Fitting a minibinder to a metal-dependent hydrolase

How do you cover a surface that is both greasy and charged? This mostly helical site on a metal-dependent hydrolase from Acetobacteraceae mixes leucines, isoleucines and a tryptophan with several arginines. Burying hydrocarbon is generally favorable, but pulling a charge out of water has a cost.

The target sequence is: MFVQERSTLRIQKLLELWYFARAQDVFRHRLSALLPTTLWVRRSPALKLQVMQTQWGNCSPGGTITLNPHLVKAPRDCIDYVILHELCHLKEHNHGPAFWLLLERVMPDWERHKARLDDMAELILQK

The starting binder, 92 residues long, is: SEEQAIRSRLDRLQDAVDDGDERGAERIVDRAMRRAGNRRDSEFQELTLIALLHFFRFHAELFRRRGNRRFARLLRRLFRRAERFVRRRRRR

Modelled complex:
């Protein structure tokens, strides 16, 4: 089907803005829901959204969590996995054994959700 | 605003998809098509349908990869209904 070039660009921009706004709402809601399960987090961390080519999220040394808005396209369990992964970095900066034990404590099935997210990554991040 | 109205429609559709609410997703599409028919000269209504087309194409593939082929087929059917409607409007 034929879509005019200006309509295609306008749609891409509209969807980009919609995904960004929805990501803000969803990620704040999920963060709030997950924080009580993390006993090491004393204050809600600052949350930023940033489009990233190869990452779902990161945690700065200062404790700011940045999430890729395209993550909102993933199933909720996958979104929760990424958020919990970054919350673990507030206590364990490296992916050593202590980090994985912490993650397993709050999400015992995290490997399943990581695998599902990895399987969908090309589709979700491709734009 | 027009953008906000489209955003609200997409939010409701996303919620229906997340909940597995097949009838809710169909009602949202039917309502969007009815509104576009009643305001045939409205570029906003056509833009709304085109945004839904992009949503359906992406999410049909996403659900196919998740193993929910029934819901993926529903989304593809809704995509085709909306696509045919948009094509007919553009032939005038």
């Amino acid at each position: 089907m034929f879509v005019q070039e200006r309509s295609t660009l306008r749609i891409q921009k509209l969807l980009e803005l919609w995904y960004f706004a929805r990501a803000q709402d969803v990620f704040r809601h999920r963060l709030s829901a997950l924080l009580p399960t993390t006993l090491w987090v004393r204050r809600s961390p600052a949350l930023k959204l940033q489009v990233m080519q190869t990452q779902w999220g990161n945690c700065s040394p200062g404790g700011t969590i940045t999430l890729n808005p395209h993550l909102v396209k993933a199933p909720r369990d996958c979104i929760d996995y990424v958020i919990l992964h970054e919350l673990c970095h507030l206590k364990e900066h490296n992916h050593g054994p202590a980090f994985w034990l912490l993650l397993e404590r709050v999400m015992p099935d995290w490997e399943r959700h990581k695998a599902r997210l990895d399987d969908m990554a090309e589709l979700i991040l491709q734009k | 605003s027009e953008e906000q109205a489209i955003r609200s429609r997409l939010d409701r559709l996303q919620d229906a998809v997340d909940d597995g609410d097949e009838r809710g997703a169909e009602r949202i599409v039917d309502r969007a098509m009815r509104r576009a028919g009643n305001r045939r000269d409205s570029e906003f209504q056509e833009l709304t349908l085109i945004a839904l087309l992009h949503f359906f194409r992406f999410h049909a593939e996403l659900f196919r990869r998740r193993g929910n082929r029934r819901f993926a087929r529903l989304l593809r059917r809704l995509f085709r209904r909306a696509e045919r409607f948009v094509r007919r409007r553009r032939r005038r």

All structures and binding outcomes here come from computation, not measurement. Each candidate adds mutations to the incumbent, the best design so far. Mutations are always in the binder, and target residues are marked as such.

Candidate 1 makes Ile6Arg and Asp11Glu in helix 1. Ile6 rests on target Leu14, while Asp11 hydrogen-bonds to target Trp18 and forms a salt bridge with target Arg22. Is this a predicted improvement or a regression?

Result: A large regression. No reliable binding pose emerges. Losing a hydrophobic contact or lengthening the acid could be responsible.

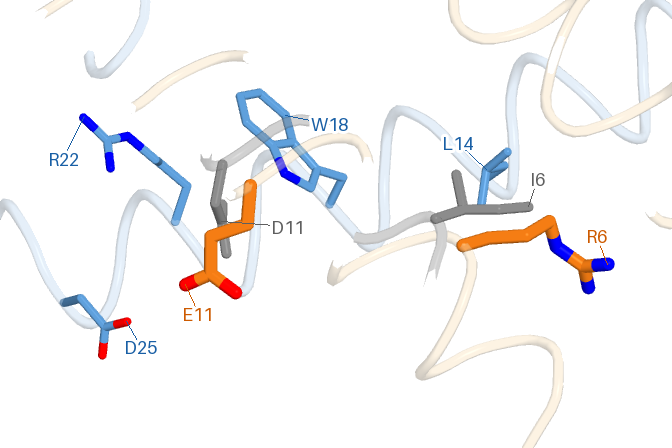
Ile6Arg and Asp11Glu, with old side chains gray, new ones orange, and target Leu14, Trp18 and Arg22 blue. These views use one predicted model apiece and draw its polar contacts as dashes; the text counts only contacts that most of the models share.

Candidate 2 combines Leu10Ile with Leu62Arg. Leu10 touches target Trp18, and Leu62, in helix 3, meets target Met120 and Leu123. Is predicted binding lower or higher?

Result: Much lower. The binder cannot be placed with confidence. Arginine may suit that greasy patch poorly, though isoleucine's different branching could also matter.

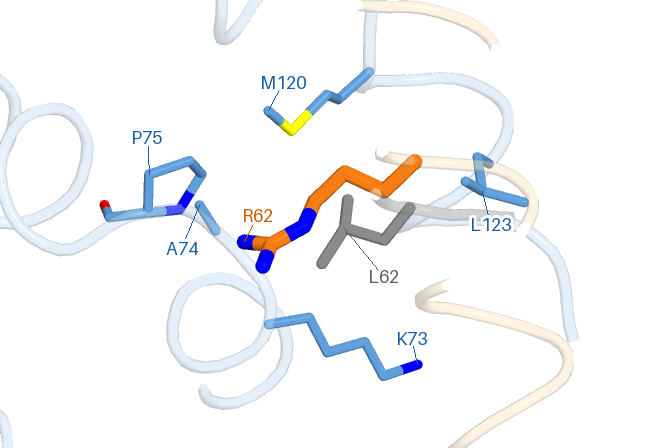
Leu62Arg beside target Lys73, Met120 and Leu123.

Candidate 3 carries Arg7Ala and Leu53Ile. Arg7 lies against target Trp18 and makes a backbone hydrogen bond to it; Leu53, in helix 3, has no steady target contact. How does predicted affinity change?

Result: It rises, and both mutations enter the incumbent. Ala7 keeps the hydrogen bond without the packing, and Ile53 stays off the target. The long arginine appears dispensable, but either mutation could supply the gain.

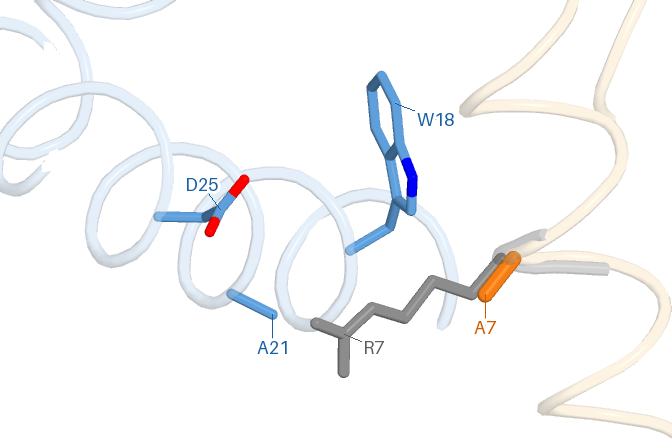
Arg7Ala near target Trp18, Ala21 and Asp25.

Candidate 4 puts Glu46Arg and Leu62Ile in helix 3. Glu46 has no regular target partner, while Leu62 now contacts target Met120, Leu123 and Ile124. Does modelled binding improve or regress?

Result: Neither; it is about on par, so the incumbent stays. Arg46 grazes target Gln4 and Ser7, and Ile62 keeps only target Leu123. Binder Ala51 gains target Ile11, while Asp11 loses its salt bridge. Another hydrophobic residue seems tolerable at position 62.

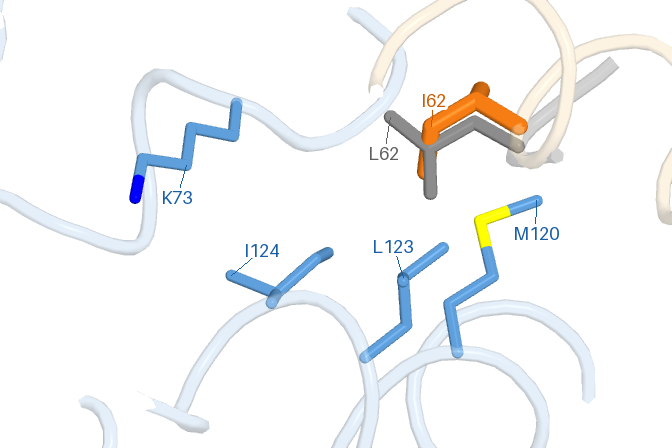
Leu62Ile with target Met120, Leu123 and Ile124.

Candidate 5 pairs Ala7Gly with Leu10Lys. Ala7's backbone bonds to target Trp18, and Leu10 sits against target Leu15 and Trp18. Is computed binding weaker or stronger?

Result: Far weaker, with no dependable pose. Glycine may loosen the helix, and lysine brings charge to a hydrophobic contact.

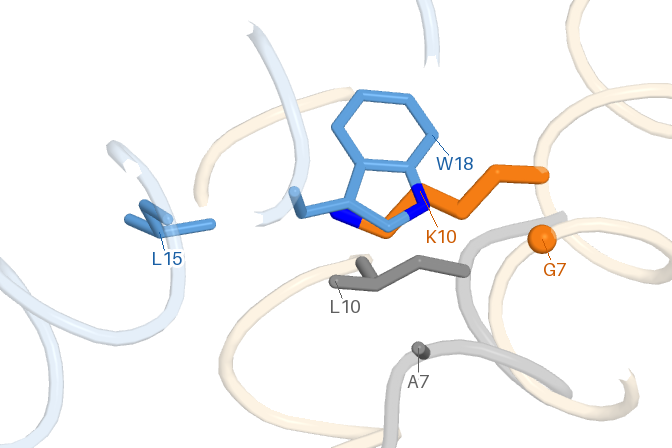
Ala7Gly and Leu10Lys near target Leu15 and Trp18.

Candidate 6 makes Leu47Ile and Phe58Ala in helix 3. Leu47 leans on target Arg10 and Ile11; Phe58 covers target Lys73, Leu123 and Ile124. What happens to predicted affinity?

Result: It holds roughly steady, and neither mutation is kept. Ile47 only brushes its partners, and Ala58 loses contact. New interactions may compensate, including a salt bridge from binder Arg65 to target Asp119.

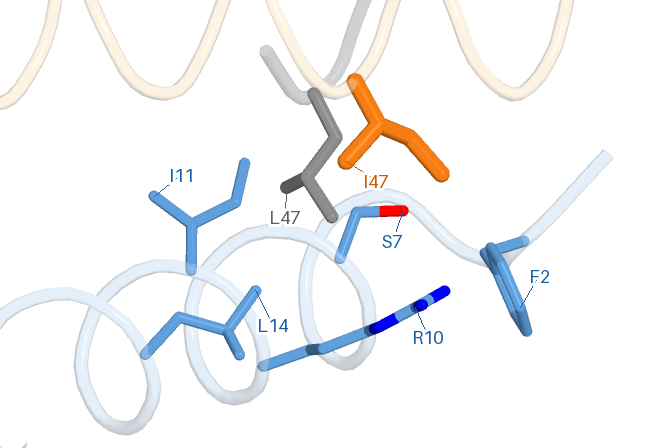
Leu47Ile beside target Arg10, Ile11 and Leu14.

Candidate 7 introduces Leu10Glu and Arg87Glu. Leu10 contacts target Leu15 and Trp18, whereas Arg87, in helix 4, has no lasting target contact. Is an improvement or a regression predicted?

Result: A large regression, leaving the pose uncertain. The cost of burying an acid at position 10 is a plausible cause, although Arg87Glu could contribute.

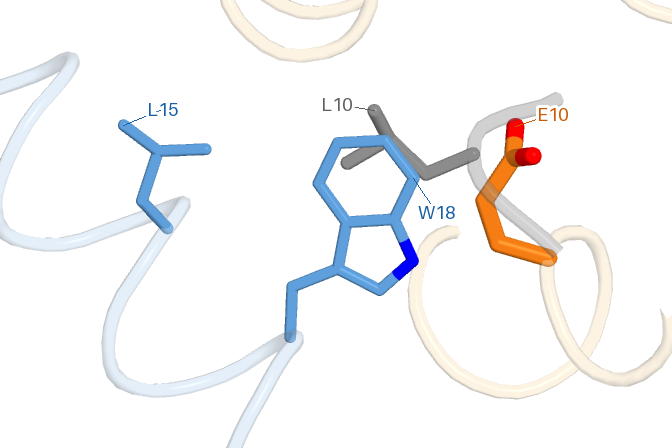
Leu10Glu with target Leu15 and Trp18.

Candidate 8 brings His54Tyr and Arg57Gln to helix 3. His54 touches target Ile11 and Leu15; Arg57 has no consistent target partner. Is expected binding lower or higher?

Result: Higher, making this the incumbent. Tyr54 keeps both partners, Gln57 gains none, and binder Ala51 reaches target Ile11. The larger ring may cover this hydrophobic patch better, though its effect is not isolated.

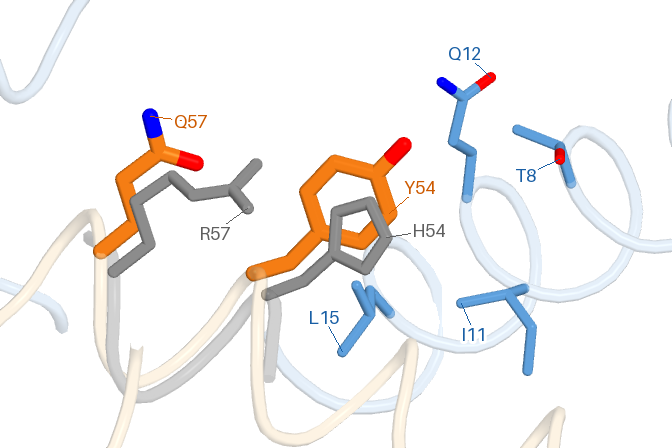
His54Tyr and Arg57Gln with target Ile11, Gln12 and Leu15.

Candidate 9 combines Asp11Glu and Gln14His. Both original residues engage target Trp18 and Arg22, Asp11 through polar bonds and Gln14 through packing. How does predicted affinity respond?

Result: It falls sharply, and no trustworthy pose remains. Both candidates containing Glu11 fare badly, suggesting that the acid's length matters, though each carries another mutation.

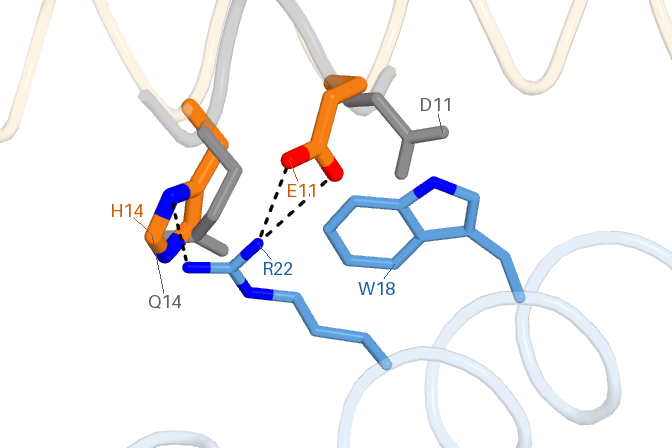
Asp11Glu and Gln14His beside target Trp18 and Arg22.

Candidate 10 carries Ala7Leu and Asp11Ser. Ala7 and Asp11 both hydrogen-bond to target Trp18, and Asp11 also pairs with target Arg22. Does computed binding improve or regress?

Result: It regresses greatly. Both hydrogen bonds survive, and Leu7 adds packing against target Trp18. Neutral serine cannot keep the salt bridge, which may explain part of the drop.

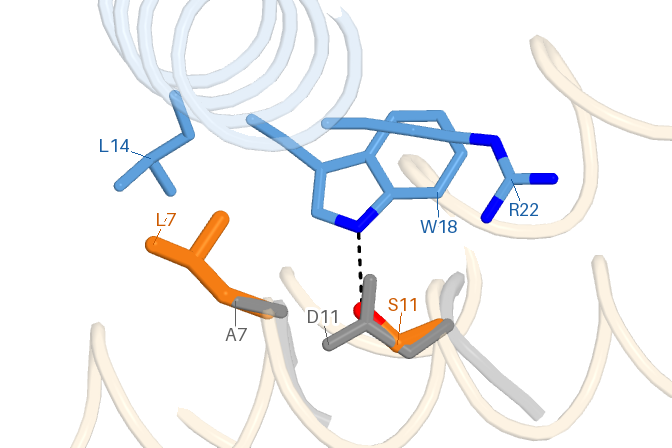
Ala7Leu and Asp11Ser near target Leu14, Trp18 and Arg22.

Candidate 11 makes Glu3Ala and Leu62Asp. Glu3, in helix 1, forms a salt bridge with target Arg10 and touches target Leu14. Leu62 nestles against target Met120, Leu123 and Ile124. Is predicted binding weaker or stronger?

Result: Much weaker, without a convincing pose. Charges of both signs at position 62 now accompany large losses, suggesting that the patch prefers hydrocarbon. Removing Glu3's charge may also hurt.

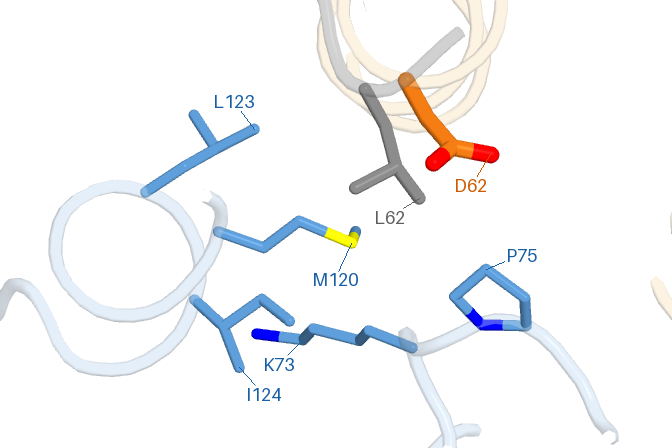
Leu62Asp with target Met120, Leu123 and Ile124.

Candidate 12 pairs Glu2Leu with Tyr54His. Glu2, early in helix 1, makes a salt bridge to target Arg10; Tyr54 covers target Ile11 and Leu15. How does modelled affinity change?

Result: It falls. Leu2 merely skims target Arg10, while His54 retains both partners. This fits a preference for tyrosine, but the missing salt bridge could equally explain it.

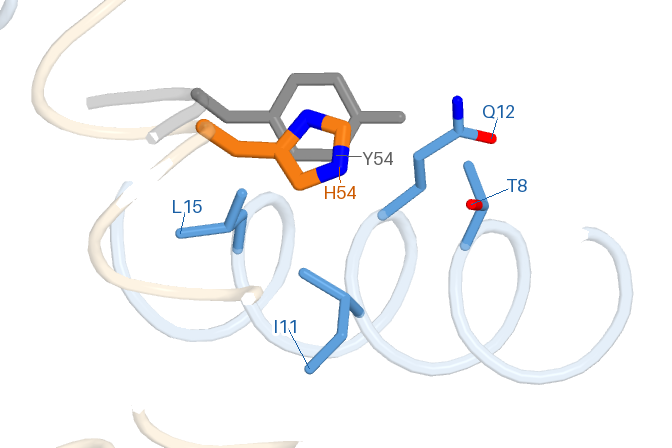
Tyr54His beside target Ile11, Gln12 and Leu15.

Candidate 13 introduces Asn38Ala in a loop and Leu52Phe in helix 3. Neither original residue steadily touches the target. Is this a predicted improvement or a regression?

Result: An improvement, and both mutations carry forward. Neither new side chain engages the target, so direct contacts do not explain the gain. A new hydrogen bond from binder His59 to target Tyr19 hints at an indirect adjustment.

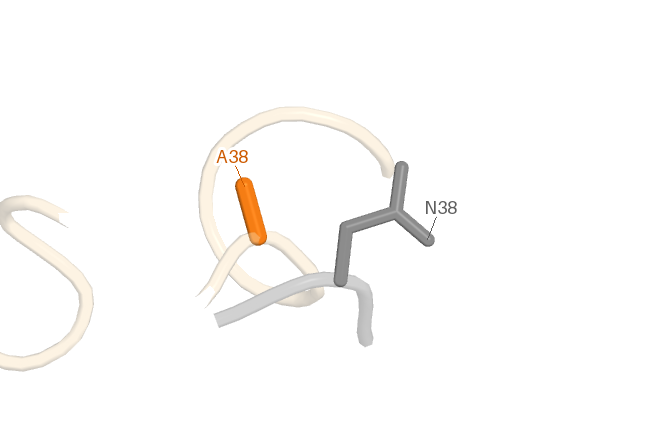
Asn38Ala, with no target residue close enough to draw.

Candidate 14 combines Gln14Asp and Arg66Leu. Gln14 lies against target Trp18 and Arg22. Arg66, in helix 3, touches target Pro75 and Met120, close to the like charge of target Arg116. Is computed binding lower or higher?

Result: Higher, and this becomes the incumbent. Asp14 keeps its packing and adds a salt bridge to target Arg22, while binder Asp18 loses its own and meets target Arg76. Leu66 rests on target Pro75, Arg116 and Met120. Better charge pairing and relief of repulsion could both help.

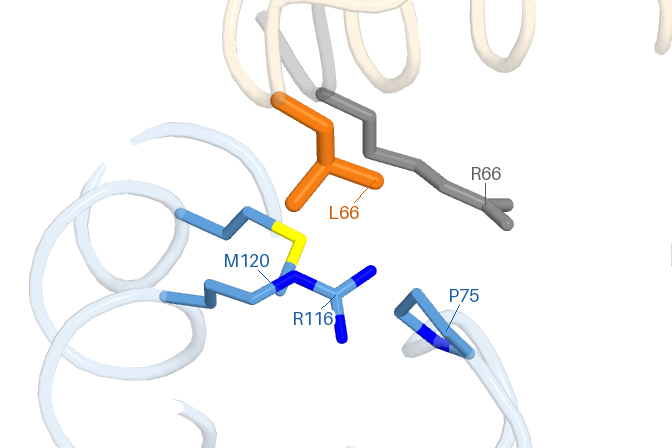
Arg66Leu near target Pro75, Arg116 and Met120.

Candidate 15 makes Asp11Ser and Ile28Val. Asp11 bonds to target Trp18 and now packs against target Arg22 as well as pairing with its charge. Ile28, in helix 2, lies off the interface. What happens to predicted affinity?

Result: It falls steeply. Ser11 retains only the hydrogen bond, and Val28 gains no target contact. A second large loss with serine points toward the missing aspartate.

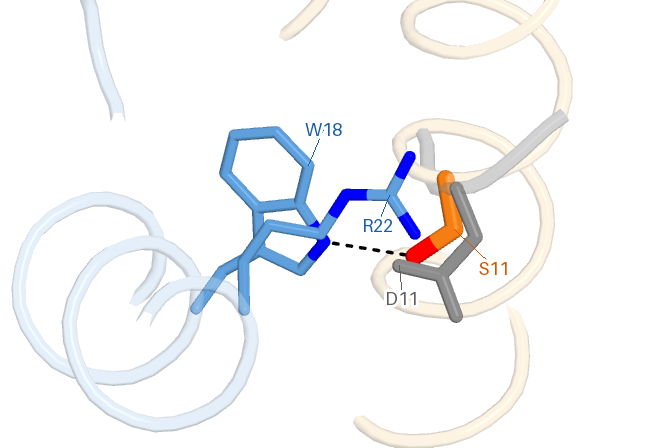
Asp11Ser with target Trp18 and Arg22.

Candidate 16 carries Glu2Asp and Ile6Val. Glu2 now only grazes target Arg10, and Ile6 contacts target Leu14. Does modelled binding improve or regress?

Result: Neither; it is about level, and the incumbent stays. Asp2 loses contact, but Val6 still reaches target Leu14, joined by binder Leu47. A smaller hydrophobic residue seems sufficient at position 6.

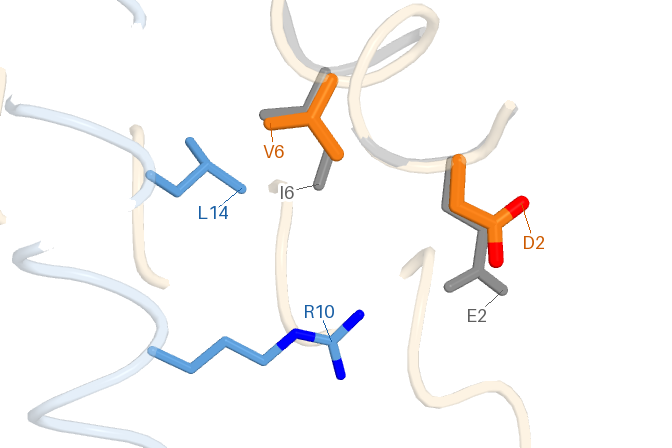
Glu2Asp and Ile6Val with target Arg10 and Leu14.

The best design overall is candidate 14, carrying Arg7Ala, Gln14Asp, Asn38Ala, Leu52Phe, Leu53Ile, His54Tyr, Arg57Gln and Arg66Leu. It is predicted to bind far better than the starting design, with a confidently modelled interface.

Its sequence is: SEEQAIASRLDRLDDAVDDGDERGAERIVDRAMRRAGARRDSEFQELTLIAFIYFFQFHAELFRRLGNRRFARLLRRLFRRAERFVRRRRRR

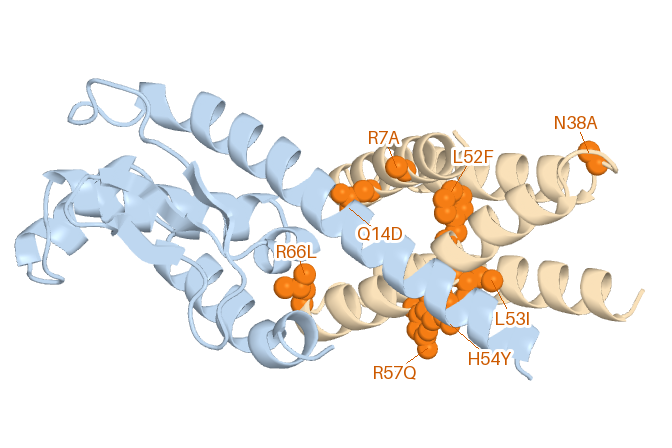
The final complex, with the target pale blue, the binder pale orange, and side chains that differ from the start as orange spheres.

What does this target want? On helix 1, the predictions favor hydrophobic residues beside short acids. Isoleucine or valine at position 6 covers target Leu14, Leu10 meets target Leu15 and Trp18, and alanine suffices for the backbone hydrogen bond at position 7. Aspartates at 11, 14 and 15 pair with target Arg22, and Glu3 pairs with target Arg10. Every candidate replacing Leu10 or Asp11 fares far worse, although candidate 4 loses Asp11's salt bridge without an evident penalty, so that bond is probably not the whole story.

On helix 3, the predictions favor tyrosine at position 54 over target Ile11 and Leu15, an aliphatic residue at 62 against target Leu123, and leucine at 66 beside target Arg116. They argue against charge at 10 or 62, against lengthening or neutralizing Asp11, and more tentatively against a positive charge at 66. Because the mutations come in pairs, each of these preferences remains an inference.